Substitutions in a nanobody against a phage terminase GpA domain protein

Target, a bacterial phage terminase large subunit GpA ATPase domain-containing protein (possibly a single domain of it): MTERSRIQTLIQVFVSAQTFAAMETESRTWKVKCPNCNHERSIWEMGGIRYKAASMNKKMYRACPNCGQRGWHTVYKNA

Starting binder, a 125-residue nanobody (VHH): EVQLLESGGGLVQPGGSLRLSCAASGFTSGNFILSWVRQAPGKGPEWVSGIMSSGRTIYYARSVKGRFTISRDNSKNTLYLQMNSLRAEDTAVYYCARIAVDSDMILLDDDSFYRGQGTLVTVSS

The two are predicted to dock like this:
């Protein structure tokens, strides 16, 4: 199974294969961390895209796929 | 800052037609996708159609192919969705969205794409 999200599939239609590969590469460097259990996934693994990022320290309210609890997840880039 | 304003919704009988408009103001240059997203009552958002700022690449969801046509008037910074052969399942609030593809981008599977009021389309006998 490709495991591409609806968003990833949509963007793939509109950009070159080279650009899409760059989007995947960058999206995999951005992690989202659960505040409750510290589970981490990249933006790409969540089904999202982050590309040419210009902001830091974002938070997002989501359910954690590991523990199931909702909370403010921290978005950060690997050091 | 880009602002998007949807209009053109209304009540229409099955088989009828409507044309939605999305007026963009503010920043309009660069590479971006303009799109229509709809949300039916009690359902999650669905991508309906999209068009690249160049006008060369167009997307339609399978549920609307052949019935809906997306177009753009670059001189007026306006996006259109022509909806023909409307069905009850097309009933939804329709939003337009702008997705920058060459500048700071973060896209998620949630509702961060649409921020406006939308325009309601009701297809009913």

The site has a helical part and a strand part. Target Ile7, Leu10, Ile11 and Phe14 form a hydrophobic helix face, met by the binder's CDR loops and framework Trp47. Alongside it, CDR3 pairs its backbone with target Ile49, Tyr51 and Lys52. Numbering is sequential along each chain and follows no antibody scheme. All structures and outcomes here are computed, and none is measured.

Candidate 1. The binder carrying Ile33Met in CDR1 is computed to bind less favorably than the parent sequence, here the starting design. Ile33 rests against target Phe14, whereas the variant cannot be placed reliably on the target. A flexible methionine may support that ring less well than the compact, branched isoleucine.

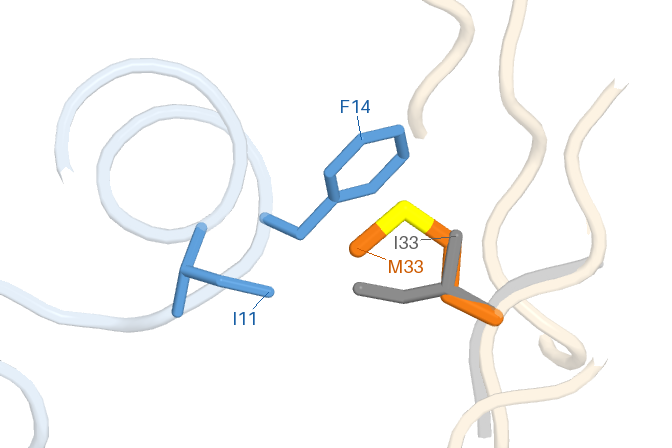
Ile33Met overlaid on the parent pose, with the old side chain gray, the new one orange, and target Ile11 and Phe14 blue. Dashes in these pictures mark polar contacts in a single prediction; the text follows the consensus of the predictions, so the two can differ.

Candidate 2. Ile51Val in CDR2, with Ile99Val and Asp109Phe in CDR3, is predicted to make the binder stick less tightly. The isoleucines only graze target Phe14 and Ile11, respectively, while Asp109 forms a salt bridge with target Arg6. Phenylalanine cannot keep that charge pair, a plausible cost, but the substitutions come together and yield no dependable structure.

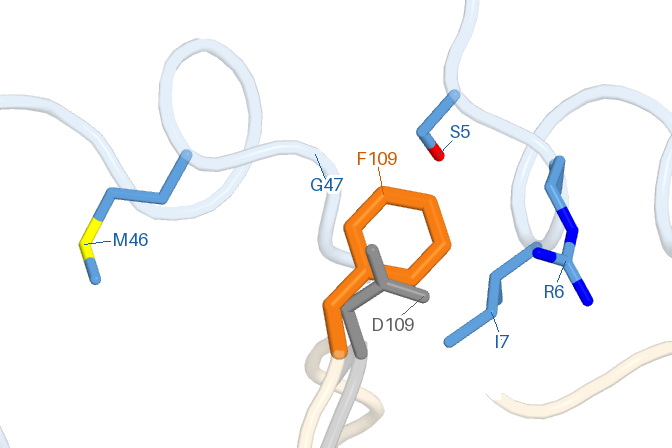
Asp109Phe beside target Ser5, Arg6, Ile7 and Met46.

Candidate 3. In the CDR3 variant Leu107Trp, Asp109Tyr and Asp110Pro, the predicted hold on the target is weaker. Leu107 lies against target Ile7 and Ile11, and the aspartates pair with target Arg6 and Arg62. The new contacts are uncertain, but both charges are gone, and tryptophan may be too large for the leucine's place.

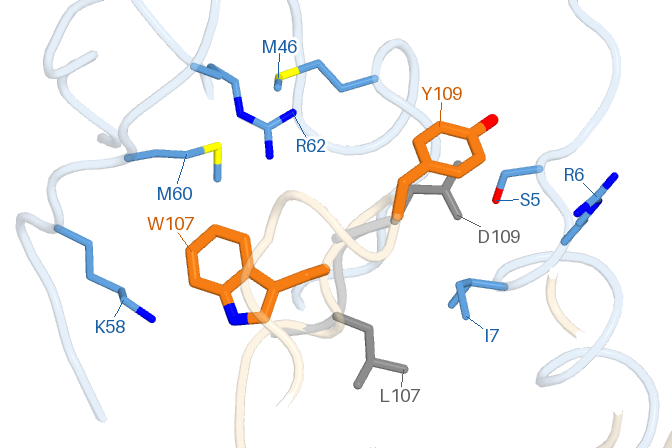
Leu107Trp and Asp109Tyr with target Arg6, Ile7, Met60 and Arg62.

Candidate 4. Computationally, the binder carrying Asp104Trp and Met105Arg in CDR3 binds less well than the parent sequence. Both positions belong to the backbone pairing, and Met105 also sits among target Met23, Ile49 and Tyr51. No clear binding mode emerges. Arginine would bring a charge into largely nonpolar surroundings, though the bulky tryptophan could matter as much.

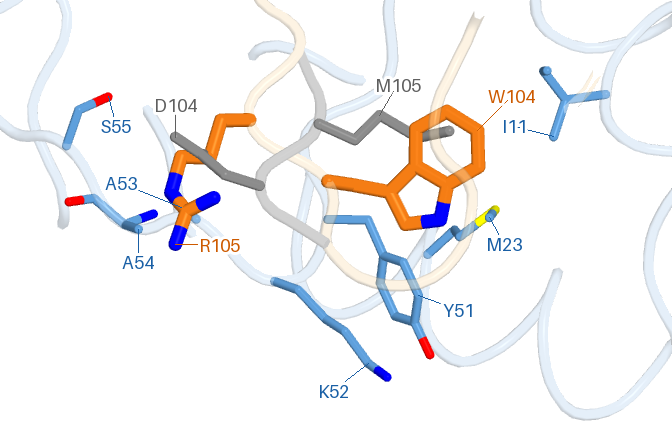
Asp104Trp and Met105Arg overlaid on the parent pose, near target Met23, Tyr51, Lys52 and Ala54.

Candidate 5. Gly50Ile in CDR2 and Leu107Gln in CDR3 are expected to loosen binding. Gly50 lies at the edge of target Phe14, and Leu107 covers target Ile7 and Ile11. With the variant's position unresolved, crowding at 50 and a polar amide on the hydrophobic helix are both possible causes.

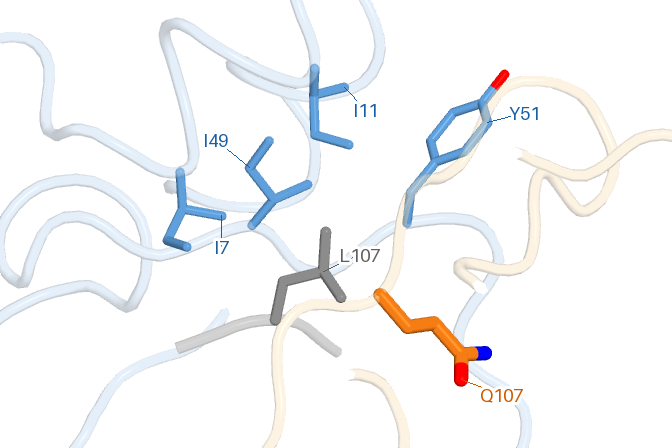
Leu107Gln overlaid on the parent pose, among target Ile7, Ile11, Ile49 and Tyr51.

Candidate 6. With Asp104Tyr and Leu108Val in CDR3, the modelled hold is weaker. Asp104 hydrogen-bonds to the backbone of target Ala54, and Leu108 leans on target Met60. Tyrosine may fit that target loop poorly, and valine may fall short of the methionine, but there is no trustworthy complex to check either idea.

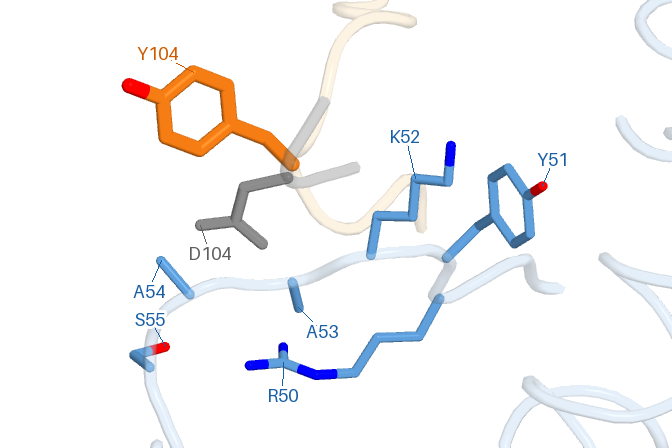
Asp104Tyr along target Arg50 through Ser55.

Candidate 7. The binder carrying Ile33Tyr is computed to bind less favorably than the parent sequence. An aromatic ring could in principle stack on target Phe14, yet the variant finds no settled placement. As with methionine, a longer side chain seems a poor replacement for the isoleucine's shape.

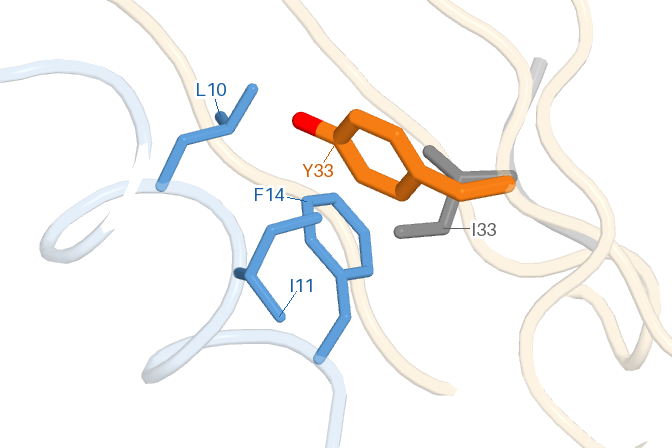
Ile33Tyr overlaid on the parent pose, facing target Leu10, Ile11 and Phe14.

Candidate 8. Met105Val and Ile106Phe in CDR3 are predicted to make the binder stick more tightly. Val105 gives up target Met23 and Ile49 but keeps its packing and backbone hydrogen bond with Tyr51. Phe106 retains target Arg50 and also reaches Ile43 and Lys58. Elsewhere, the backbone of binder Pro45 gains a hydrogen bond to target Arg6, and Asp104 leaves target Ala53. A broad ring suits the aliphatic stems of arginine and lysine and may explain the gain, although neither substitution is tested alone. Both enter the parent sequence.

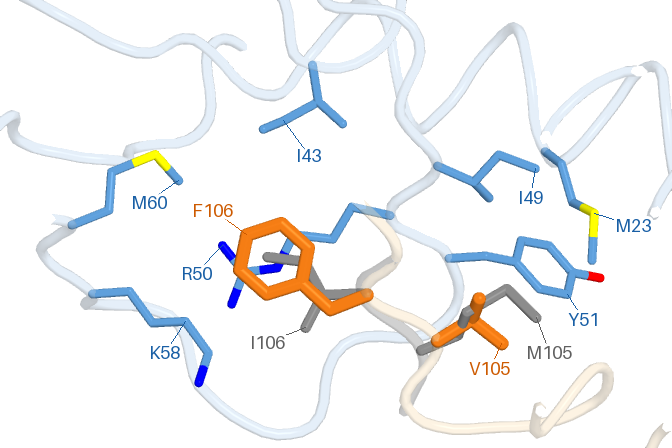
Met105Val and Ile106Phe with target Ile43, Arg50, Tyr51 and Lys58.

Candidate 9. In the CDR2 variant Gly50Leu and Thr57Met, the predicted hold is much weaker. Thr57 contacts target Phe14 directly, with Gly50 just within reach of it. Enlarging both may leave too little room for the ring, an inference from the parent structure because the variant's is unreliable.

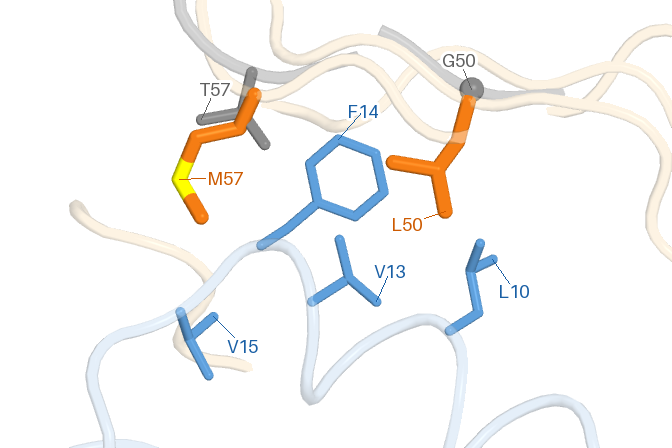
Gly50Leu and Thr57Met overlaid on the parent pose, around target Leu10, Val13 and Phe14.

Candidate 10. Computationally, the binder carrying Ile33Leu binds far less favorably than the parent sequence. Leucine keeps the size and hydrophobicity of the residue touching target Phe14, yet no convincing complex forms. Together with methionine and tyrosine, this suggests that isoleucine's branching next to the backbone matters. The larger drop is from a better parent sequence, so it does not rank the three replacements.

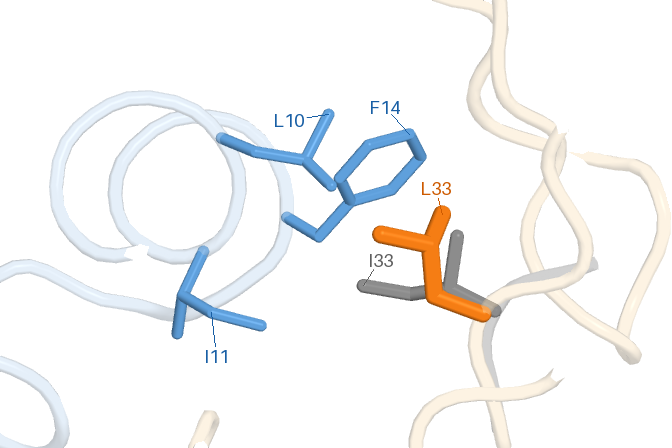
Ile33Leu overlaid on the parent pose, beside target Leu10, Ile11 and Phe14.

Candidate 11. Val101Ser in CDR3 is predicted to make the binder stick much less tightly. Val101 only brushes target Ile11, Val15, Met23 and Tyr51, and the variant has no assured placement, so direct contacts do not explain a loss this large. The valine may shield this nonpolar patch or help shape the loop.

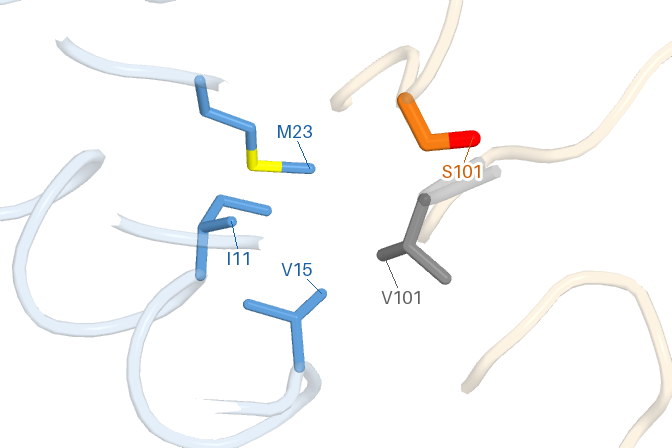
Val101Ser near target Ile11, Val15 and Met23.

Candidate 12. With Gly50Phe, Ile99Tyr and Val101Lys, the modelled hold is far weaker. All three original residues lightly touch the target's hydrophobic helix. The new arrangement is undetermined, but light contact need not mean spare room: the rings may clash, and lysine may bury an unpaired charge.

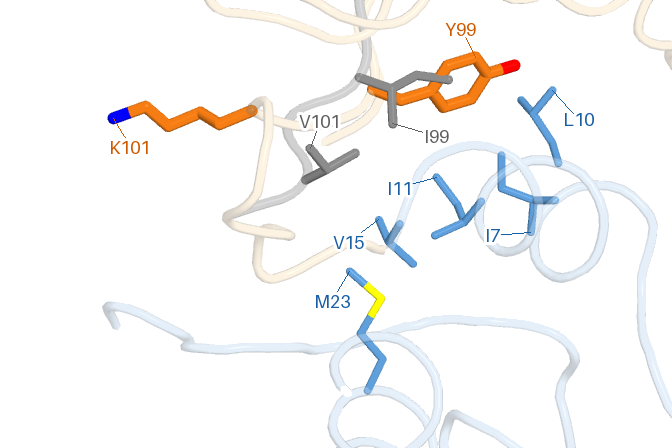
Ile99Tyr and Val101Lys overlaid on the parent pose, against target Ile7, Leu10, Ile11 and Val15.

Candidate 13. The binder carrying Met52Ser in CDR2 is computed to bind more favorably than the parent sequence. Serine still touches target Phe14. Farther away, Val105 gains contact with target Ile49, and Asp109 settles against target Arg6 and hydrogen-bonds to its backbone. The smaller side chain may let the whole binder seat more closely. Ser52 is carried forward.

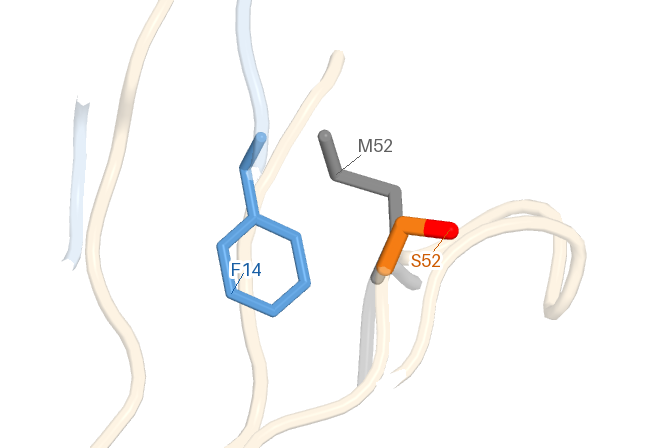
Met52Ser next to target Phe14.

Candidate 14. Ile33Tyr, Val105Pro and Leu108Asn are expected to loosen binding greatly. No reliable pose results, and each substitution has a plausible cost. Tyr33 is already unfavorable alone. Proline lacks the amide hydrogen used in strand pairing, just where Val105 bonds to target Tyr51. Asparagine offers a polar group where leucine meets target Met60.

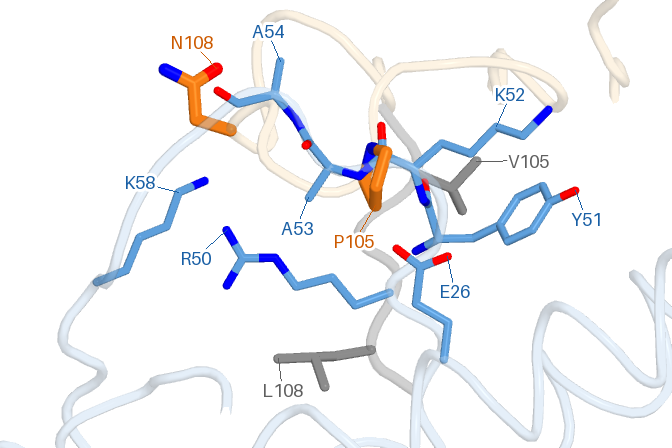
Val105Pro and Leu108Asn overlaid on the parent pose, with target Arg50, Tyr51, Lys52 and Lys58.

Candidate 15. In the CDR3 variant Val101Leu, Leu108Tyr and Phe113Gly, the predicted hold is stronger. Tyr108 keeps target Met60, adds packing against Tyr61 and hydrogen-bonds to the Tyr61 backbone. Leu101 only skims target Val15, which Val101 contacts in the parent sequence, and position 113 has no lasting contact before or after. Asp104 gains a salt bridge with target Arg50 and a hydrogen bond to Ser55, while losing a backbone bond with Tyr51. Val105 trades contact with target Ile49 for a hydrogen bond from its backbone to Arg50. The joint result cannot be divided among the substitutions, and all three are carried forward.

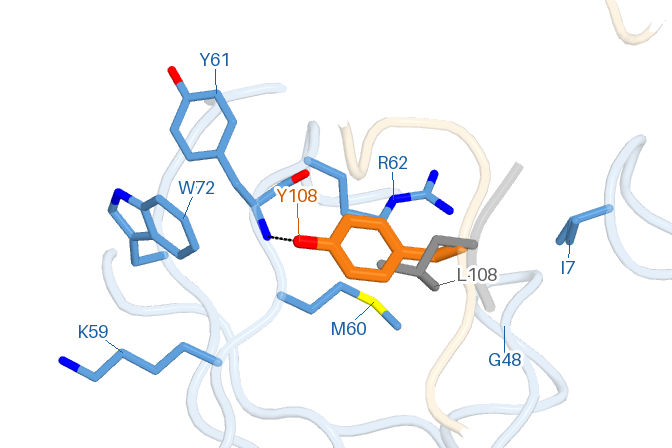
Leu108Tyr with target Lys59, Met60, Tyr61 and Arg62.

Candidate 16. Computationally, the binder carrying Ile58Thr in CDR2 and Val105Ile in CDR3 binds far less favorably than the parent sequence. Position 58 stays marginal, near target Val13 and Phe14. Ile105 keeps the backbone bond with target Tyr51 but shifts its packing from that residue to Ile49. Asp104 picks up target Ala53 while losing its hydrogen bonds to the Lys52 and Ala54 backbones, and binder Pro45 loses its bond to target Arg6. The extra carbon at 105 may push the paired strand out of position, though Thr58 could also contribute.

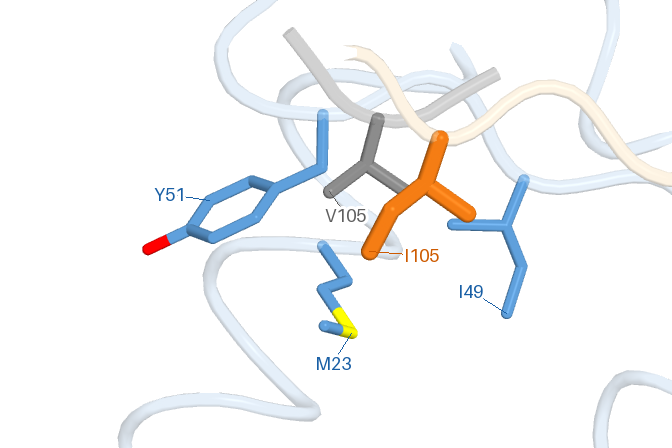
Val105Ile among target Met23, Ile49 and Tyr51.

Candidate 17. Tyr108Leu, which restores the starting residue, is predicted to make the binder stick less tightly. Leucine touches target Met46 and Met60 but loses both the packing and the hydrogen bond with Tyr61. The links from Asp104 to target Arg50 and Ser55, and from Val105 to Arg50, also disappear, although Leu101 gains contact with target Ile11 and Val15. This reversion isolates a benefit of Tyr108, whose ring and hydroxyl may anchor CDR3 and steady its neighbors. Tyr108 stays.

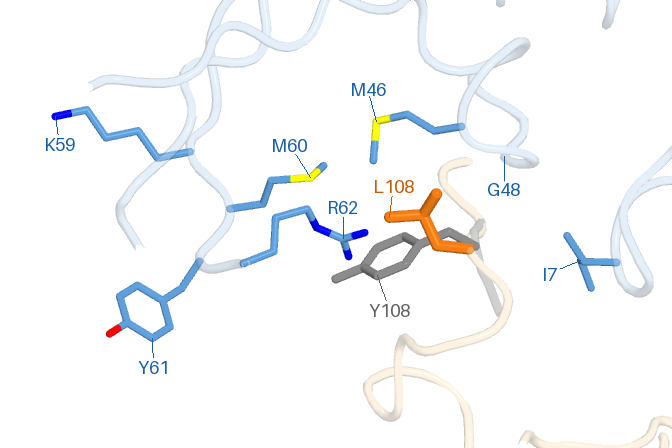
Tyr108Leu with target Met46, Met60 and Tyr61.

The best design is candidate 15, which carries Met52Ser, Val101Leu, Met105Val, Ile106Phe, Leu108Tyr and Phe113Gly. Its predicted binding is far better than that of the starting design, with moderate confidence in the modelled interface.

Final sequence: EVQLLESGGGLVQPGGSLRLSCAASGFTSGNFILSWVRQAPGKGPEWVSGISSSGRTIYYARSVKGRFTISRDNSKNTLYLQMNSLRAEDTAVYYCARIALDSDVFLYDDDSGYRGQGTLVTVSS

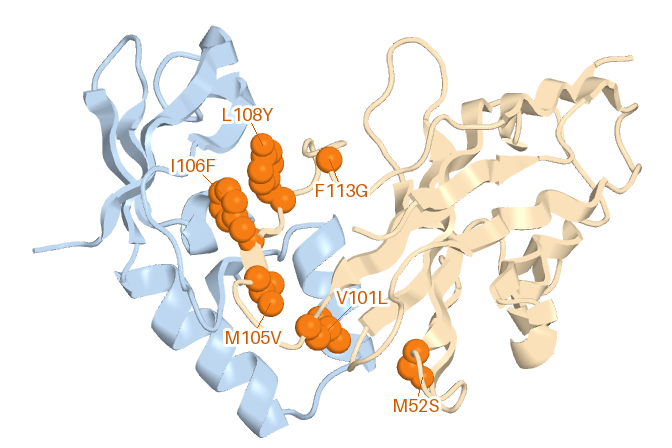
The final complex, with the target pale blue, the binder pale orange and the side chains that differ from the start as orange spheres.

Along the target strand, the predictions favor a CDR3 that pairs its backbone through binder positions 104, 105 and 107. The preferred side chains are an aspartate at 104 for target Arg50 and Ser55, a compact valine at 105 against Tyr51, an aromatic ring at 106 over Ile43, Arg50 and Lys58, and a leucine at 107 against Ile7 and Ile11. Binder Asp109 meets the backbone of target Arg6 and Ile7, and Asp110 ends up paired with target Arg70. These preferences rest on modelled contacts and combined substitutions, while tyrosine at 108, reaching target Tyr61, has the support of a direct comparison.

On the target helix, the predictions favor a close fit around Phe14, with isoleucine at binder position 33, a small serine at 52, and Gly50 and Thr57 retained. Binder Trp47 and Tyr59 cover target Leu10, though neither is varied, and position 101 appears best kept nonpolar. The changes to avoid are added bulk around target Phe14, even a conservative replacement of binder Ile33, polar or charged groups at 101, 105 and 107, proline in the paired strand, and loss of the acidic residues that face the target's arginines.